Interviewer: What is the target?

Designer: CheW, a bacterial chemotaxis protein, from Desulfovibrionaceae; the sequence may cover just one domain. The site is mostly strands, with some helix and loop.

Interviewer: The target sequence is: MAQDAQYGSQRFLTLTLGNELFAIDIFSVREILDYTDITRIPQTPEYMRGVVNVRGSAVPVVDLRMKFGLGQVERTLNTRIVIVEIKKDDALSVMGALADSVKEVLELETDRIDPPPRMGAAVRADFIRGIGKHGDRFLLVLDVDKVFSSDEIHDLSRVLGDDVPPPVQQATPASDEDFFR

The starting design, a 75-residue minibinder, is: GPERNYVRFLFNLKPPPNATREERLKFFRENIPPGDADKIFVIVPPEDYELLKEYLEEERKKGKLKNVEILVRPQ

Co-folded model of the target and the binder:
Amino acid sequence: MAQDAQYGSQRFLTLTLGNELFAIDIFSVREILDYTDITRIPQTPEYMRGVVNVRGSAVPVVDLRMKFGLGQVERTLNTRIVIVEIKKDDALSVMGALADSVKEVLELETDRIDPPPRMGAAVRADFIRGIGKHGDRFLLVLDVDKVFSSDEIHDLSRVLGDDVPPPVQQATPASDEDFFR
Amino acid sequence: GPERNYVRFLFNLKPPPNATREERLKFFRENIPPGDADKIFVIVPPEDYELLKEYLEEERKKGKLKNVEILVRPQ
């Protein structure tokens, strides 16, 4: 509850969607998977690519480029599924987010995160906590808890049935075996 | 354009709270991949930091897990 004297900075995982660099709170991330085949779910929005098996649990996977109107994520050697925790209404949900790549872990001072963009940006301002800066690059800092509505999360939970994976118990990343890593 | 991924693996671990020391070590072995991936980040609660640090030091002596950074989840 009470924070350290160090509440002036925060760590972020950076990822790309098209030509844009995004950041999410690293402590919302459970793990990062290599791209694997995603089992489609009928009658879901286009940005819902389907599910993947993460240590025995079905985890819904969304295409963030489609959610943000930035095209769609295509499979490459750099494509990743970022497994994130999303908090809504005192409930915790786990979802996978497709990204074109995952770059690095950055530390940013929170008072250097500027207000969200207000105009014609490719990404809706209500998904954006703010704009950060690292060196000469700008980062669109996402609020993962605002990207998906409670209705969207609830609808996915109903379709999947078992939607509350417990904390990571066994990390068996068999799906991340890559021939050349 | 996007470069090669620098963060290959990230694991946010929660060893069982009632686990013994040996059970926690087994949990680390089973949940942190053995390969020489690019950068690996392992996230643990504060109470697991020292044991994980010891575990990683022992693995490094064996020539394994050389590229792991520990992140401690705030309380």

How are edits judged?

Designer: Each mutant is compared with the reference, the best design so far. All structures and changes in binding are computed predictions, unconfirmed by measurement.

Interviewer: Start with Arg4Tyr/Val72Ala. The binder's loop Arg4 grazes target Lys103, and its strand Val72 grazes target Phe27.

Designer: The pair is expected to reduce affinity. No reliable binding arrangement emerges, and such faint original contacts don't explain why.

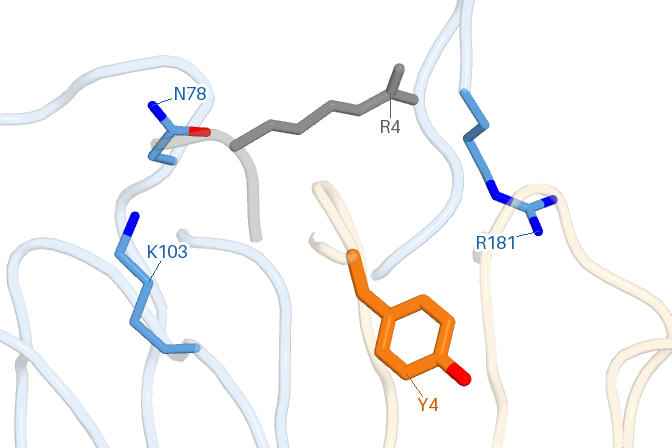
Arg4Tyr overlaid on the reference pose near target Asn78, Lys103 and Arg181, with old side chains gray, new ones orange and target residues blue. Dashes in these pictures mark polar contacts in a single prediction; the text goes by what most predictions agree on, which may be fewer bonds.

Interviewer: And Arg4Lys/Leu10Tyr/Arg73Glu/Gln75Asn? Binder Leu10, on the first strand, sits against target Ile26, Val29 and Ile32. Loop residue Arg73 rests on target Phe27, while Arg4 and Gln75 brush target Lys103 and Met1.

Designer: Affinity is expected to fall, and the binder's placement is uncertain. Tyrosine may be too large and polar for that aliphatic patch, though any of the edits could contribute.

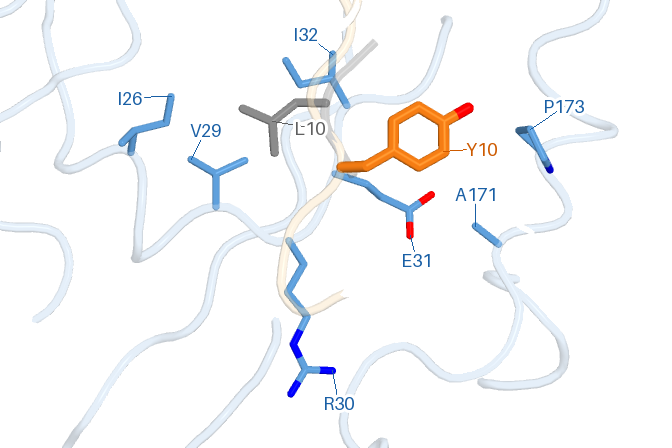
Leu10Tyr overlaid on the reference pose near target Ile26, Val29 and Ile32.

Interviewer: What about Lys14Arg/Glu69Asp? The binder's loop Lys14 skims target Val168, and its strand Glu69 forms a salt bridge with target Arg11.

Designer: These edits are expected to enhance affinity greatly, making this the reference. The binder repositions, Arg14 pairs with target Glu85, and the shorter Asp69 has no lasting contact. Arginine's reach may make the exchange of salt bridges worthwhile, but neither edit appears alone.

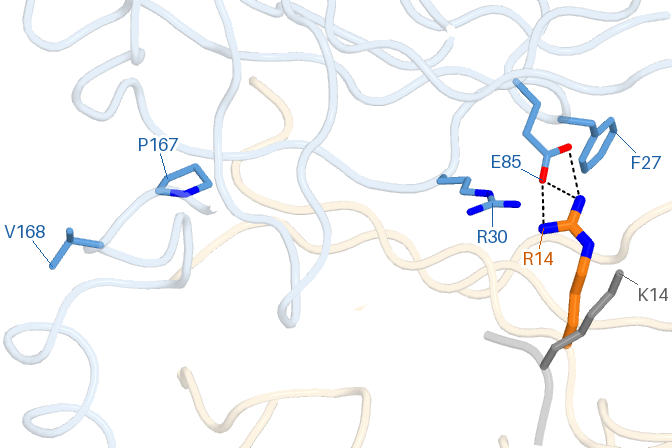
Lys14Arg with target Arg30, Glu85 and Val168.

Interviewer: Take Glu3Pro/Tyr6Pro, in the binder's opening loop. Glu3 has no stable partner, and Tyr6 lies against target Lys103.

Designer: A large reduction in affinity is expected, with no dependable docking. Prolines restrict the backbone, which might hinder this loop's fit in the current design.

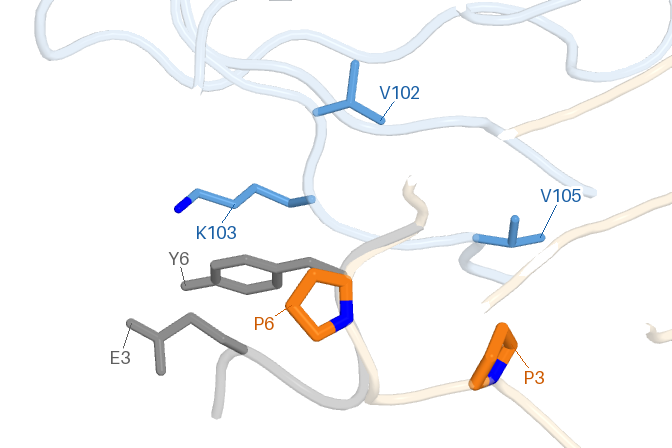
Tyr6Pro and Glu3Pro with target Val102, Lys103 and Val105.

Interviewer: How does Tyr6Trp/Leu10Tyr fare? Binder Tyr6 meets target Lys103, and Leu10 covers target Ile26, Val29 and Ile32.

Designer: It is expected to reduce affinity sharply, and the complex is poorly defined. Tyr10 recurs with a different companion, strengthening the suspicion of crowding, although the bulky tryptophan could also interfere.

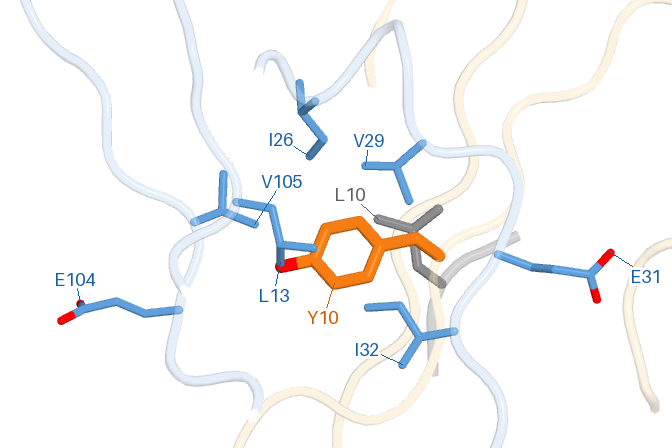
Leu10Tyr with target Ile26, Val29 and Ile32.

Interviewer: Consider Asn5Met/Arg8His/Gly63Gln/Leu71Ala. In the binder's loops, Asn5 brushes target Lys103 and Glu104, Arg8 pairs with target Asp34 near the like-charged Arg80, and Gly63 lacks a partner. Strand residue Leu71 contacts target Arg11 and Ile26.

Designer: Lower affinity is expected. In an altered pose, His8 and Gln63 hold nothing, Met5 makes only glancing contacts, and Ala71 meets target Phe27. Binder Asp69 gains a bridge to target Arg11, but Leu10 leaves target Ile26. Losing the Arg8 bridge and some hydrophobic cover probably outweighs that gain.

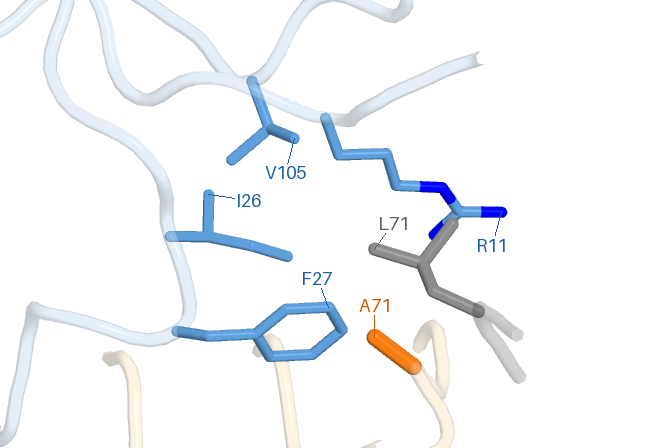
Leu71Ala with target Arg11, Ile26, Phe27 and Val105.

Interviewer: What happens with Val7Tyr/Arg8Tyr/Phe41Tyr? The binder's loop Val7 touches target Leu13, Ile32 and Glu104 and shares a backbone hydrogen bond with target Lys103. Arg8 bridges to target Asp34, and strand residue Phe41 covers target Val105.

Designer: Expected affinity drops steeply, and no credible pose is found. Tyrosine cannot replace arginine's charge, and the other edits may crowd close hydrophobic contacts.

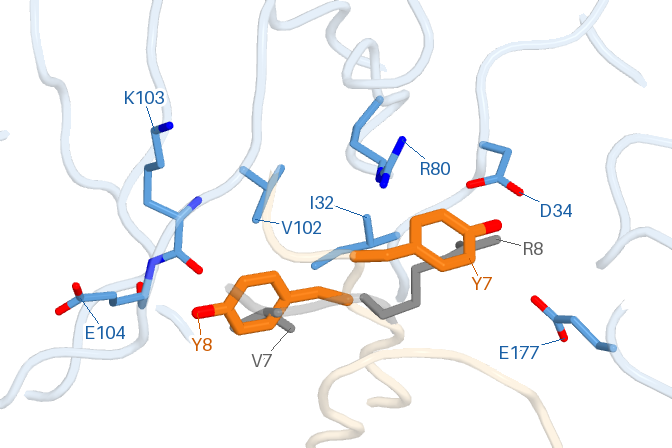
Val7Tyr and Arg8Tyr overlaid on the reference pose near target Ile32, Asp34 and Lys103.

Interviewer: And Glu3Pro/Arg24Lys/Leu71Ile? Binder Glu3 and helix residue Arg24 have no regular partners, while Leu71 leans on target Arg11 and Ile26.

Designer: This set is expected to enhance affinity and becomes the reference. The binder resettles with Ile71 against target Phe27; Pro3 and Lys24 remain unengaged. Branched isoleucine suits a strand and offers the ring more hydrophobic surface than alanine, which may help, though the edit isn't isolated.

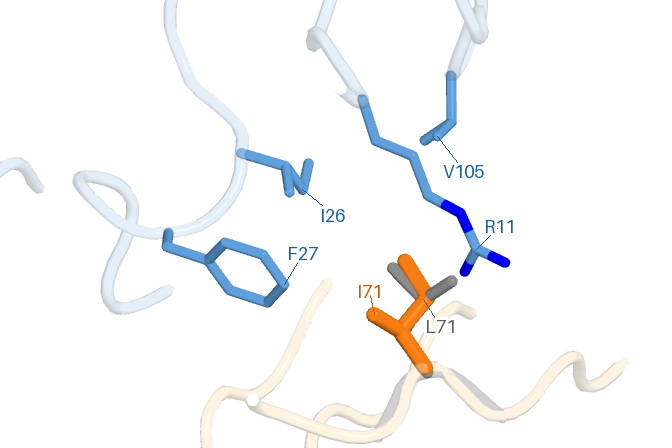
Leu71Ile, with the old binder overlaid on the new pose, near target Arg11, Ile26, Phe27 and Val105.

Interviewer: What of Ala19Tyr/Arg73Ile, both in binder loops? Ala19 has no settled contact, and Arg73 lies on target Phe27.

Designer: They are expected to reduce affinity substantially, leaving the docking unresolved. Arginine's long chain and flat, charged tip may suit the aromatic ring better than isoleucine or the earlier glutamate, though both came with other edits.

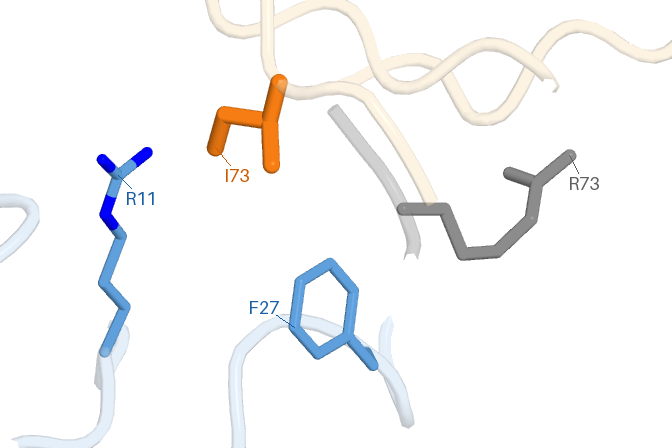
Arg73Ile overlaid on the reference pose near target Arg11 and Phe27.

Interviewer: Now Arg8Tyr/Phe11Trp/Glu23Ile. Binder Arg8 pairs with target Asp34, strand residue Phe11 skims target Arg30, Glu31 and Arg55, and helix residue Glu23 grazes target Ala174.

Designer: Much lower affinity is expected. The binder moves, Tyr8 hydrogen-bonds to the backbone of target Lys103, Trp11 rests on target Glu31, and Ile23 finds no partner. These contacts apparently cannot make up for the missing salt bridge.

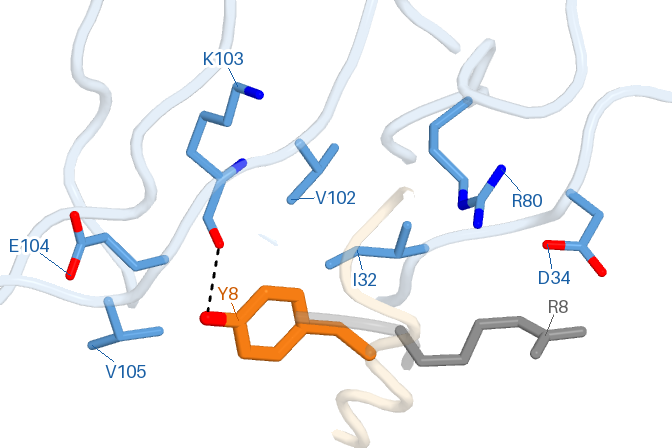
Arg8Tyr with target Asp34, Arg80 and Lys103.

Interviewer: How about Phe11Glu/Pro17Lys? Binder Phe11 lightly touches target Arg30, Glu31 and Arg55, and loop residue Pro17 has no persistent contact.

Designer: The mutant is expected to reduce affinity severely, with no trustworthy placement. Glutamate might repel target Glu31 despite the nearby arginines, or either edit might unsettle the binder's fold.

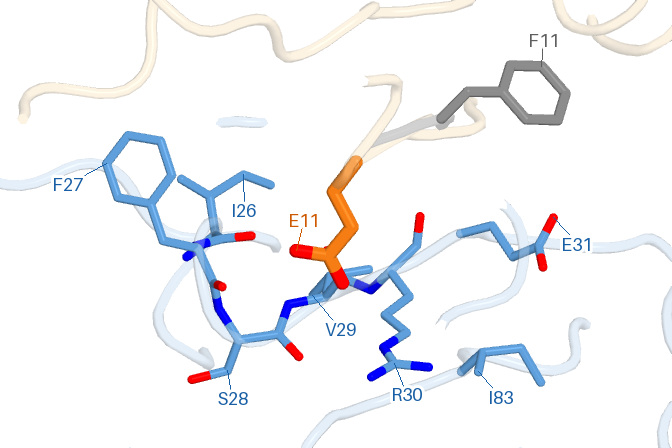
Phe11Glu overlaid on the reference pose near target Arg30 and Glu31.

Interviewer: Take Tyr6Arg/Leu10Arg. Binder Tyr6 hydrogen-bonds to target Lys103 and lies along it and Glu104. Leu10 covers its hydrophobic patch and makes a backbone hydrogen bond with target Ile32.

Designer: Here a major loss of affinity is expected, and the binder finds no convincing position. Burying a charge among aliphatic side chains is probably costly, and Arg6 could repel target Lys103.

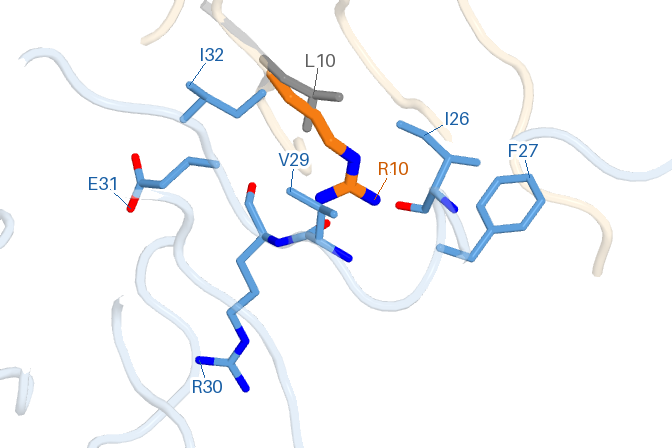
Leu10Arg overlaid on the reference pose near target Ile26, Val29 and Ile32.

Interviewer: And Phe9Met/Ala19Arg? The binder's strand Phe9 just reaches target Ile32 and Asp34, while Ala19 has no partner.

Designer: Together they are expected to reduce affinity. Neither new side chain engages the target. As the binder shifts, its Arg14 meets target Pro167, but Leu10 loses the backbone bond to target Ile32. Phe9 may help hold that strand in place.

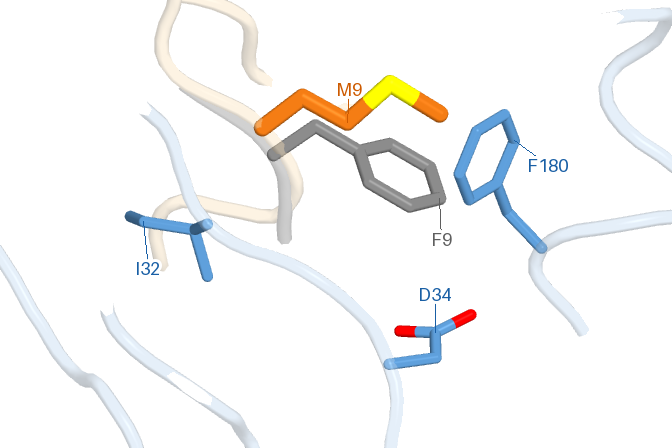
Phe9Met with target Ile32, Asp34 and Phe180.

Interviewer: What does Pro15Phe/Asn31Arg do? The binder's loop Pro15 makes no sustained contact, and its helix Asn31 brushes target Arg55.

Designer: Enhanced affinity is expected, so this becomes the reference. Arg31 lies against target Arg55 and Phe180, while Phe15 stays unengaged. The longer side chain plausibly adds enough contact to offset nearby like charges, including binder Glu30 now approaching target Asp176. Phe15 could also contribute indirectly.

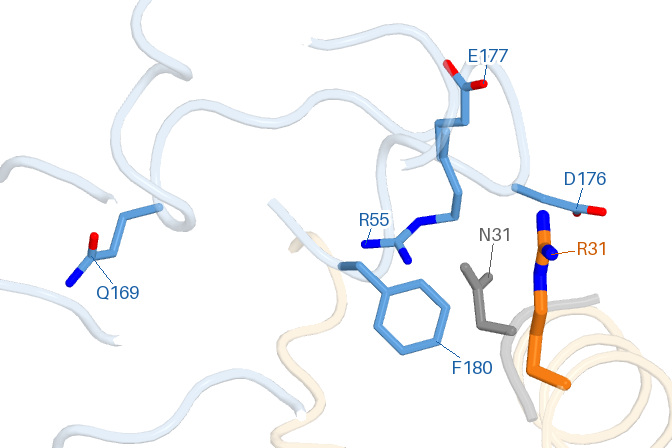
Asn31Arg with target Arg55, Asp176 and Phe180.

Interviewer: Consider Asn5Gly/Pro33Lys/Lys39Tyr, all in binder loops. Asn5 touches and hydrogen-bonds to target Glu104; the others have no consistent contacts.

Designer: That is expected to reduce affinity considerably. Gly5 only skims target Lys103 and Glu104, and Lys33 and Tyr39 engage nothing. In the rearranged complex, binder Tyr6 trades target Glu104 for Asn78, Ser101 and a hydrogen bond to Lys103, and binder Phe27 leaves target Phe180. Adding glycine and removing proline may make the loops too flexible.

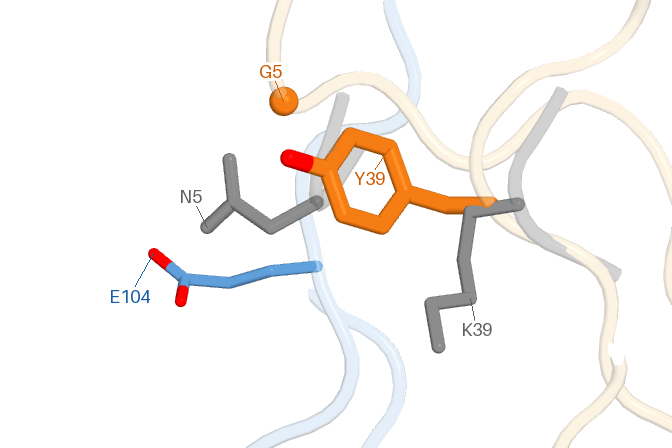
Asn5Gly and Lys39Tyr with target Glu104.

Interviewer: What about Leu10Phe/Phe15Leu? Binder Leu10 sits on target Ile26, Val29 and Ile32, and Phe15 has no stable partner.

Designer: Affinity is expected to decline. Phe10 keeps those neighbors and adds target Arg30, while Leu15 stays free. The binder slides: its Asn12 bonds to the backbone of target Phe27, and Ile43 and Ile71 reach target Ile26, but Asn5 and Tyr6 lose target Glu104. The larger ring may win local contact at the opening loop's expense.

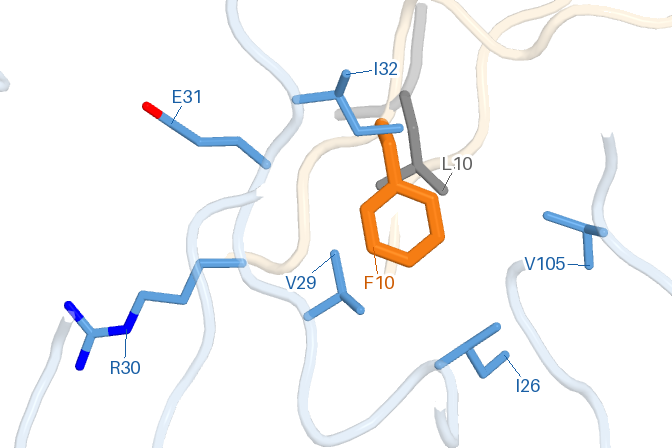
Leu10Phe with target Ile26, Val29, Arg30 and Ile32.

Interviewer: And Tyr6Pro/Phe27Leu/Phe41Val/Pro45Ala? Binder Tyr6 contacts target Lys103 and Glu104, the binder's helix Phe27 meets target Phe179 and Phe180, and Phe41 covers target Val105. Loop residue Pro45 lacks a partner.

Designer: The combination is expected to enhance affinity and takes over as the reference. Pro6 keeps target Lys103, Val41 only grazes target Val105, and Leu27 and Ala45 have no lasting contacts. The binder adjusts, bringing Ile43 onto target Ile26 and Ile71 onto target Val105, while Asn5 leaves target Glu104 and Val7 leaves target Leu13. Smaller side chains may let the strands seat better. Both prolines from the earlier Glu3Pro/Tyr6Pro mutant are now present, so their effect seems to depend on context.

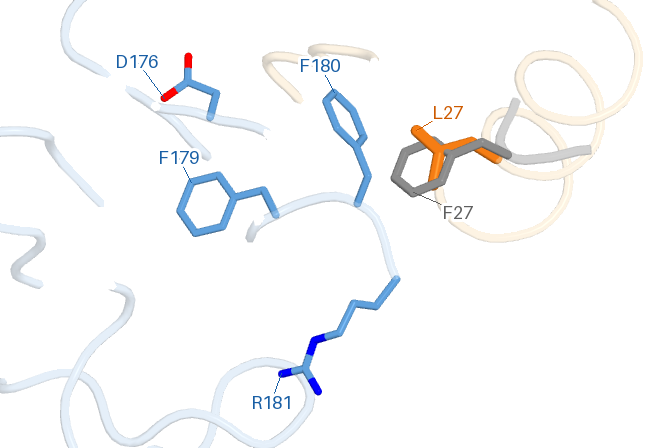
Phe27Leu with target Phe179 and Phe180.

Interviewer: How does Leu13Phe/Ile43Gln fare? Both are on binder strands; Leu13 has no regular contact, and Ile43 rests against target Ile26 and Phe27.

Designer: A reduction in affinity is expected. Gln43 hydrogen-bonds to the backbones of target Ile26 and Val29, Phe13 stays unengaged, and binder Ile71 leaves target Arg11 as the complex shifts. Those polar bonds probably fail to repay the lost hydrophobic contact.

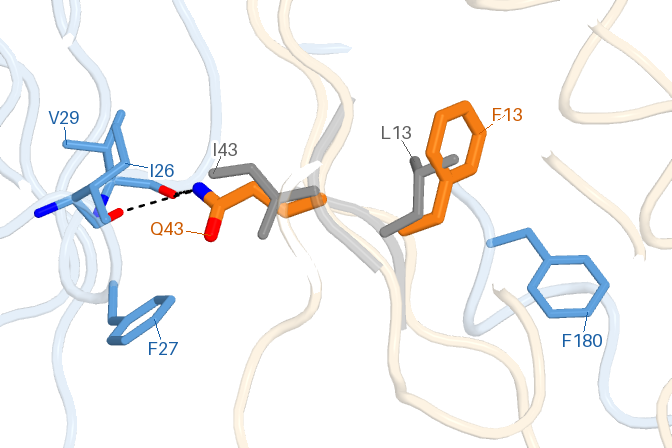
Ile43Gln and Leu13Phe with target Ile26, Phe27 and Val29.

Interviewer: Which design is best overall?

Designer: The one carrying Lys14Arg/Glu69Asp, Glu3Pro/Arg24Lys/Leu71Ile, Pro15Phe/Asn31Arg and Tyr6Pro/Phe27Leu/Phe41Val/Pro45Ala. It is expected to enhance affinity greatly over the start, and its interface is confidently predicted.

Its sequence is: GPPRNPVRFLFNLRFPPNATREEKLKLFRERIPPGDADKIVVIVAPEDYELLKEYLEEERKKGKLKNVDIIVRPQ

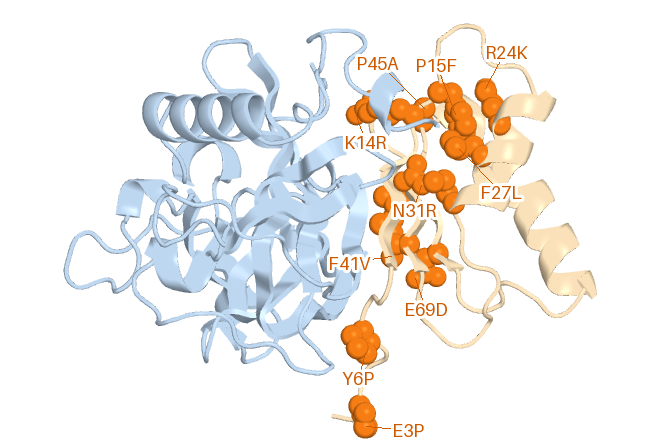
The final complex, with the target pale blue, the binder pale orange and side chains that differ from the start as orange spheres.

Interviewer: So what does this target want from a binder?

Designer: The predictions favor backbone hydrogen bonds from binder Val7, Leu10 and Asn12 to target Lys103, Ile32 and Arg30, respectively. They favor medium-sized aliphatic side chains on the hydrophobic surface: binder Leu10 on target Ile26, Val29 and Ile32, Ile43 on target Ile26 and Phe27, and Ile71 on target Phe27 and Val105. Binder Arg73 and Pro74 also cover that ring, while Pro6 and Phe11 rest on target Lys103 and Glu31.

Arginines suit the acidic residues, with binder Arg8, Arg4 and Arg31 pairing with target Asp34, Glu104 and Glu31, respectively. Arg14 comes with a large predicted gain, though its salt bridge is absent from the final interface.

Since edits always come in groups, each preference is an inference. Still, the predictions argue against aromatic or charged residues at binder position 10, a polar residue at 43, an acid at 11, and giving up Arg8 or Arg73.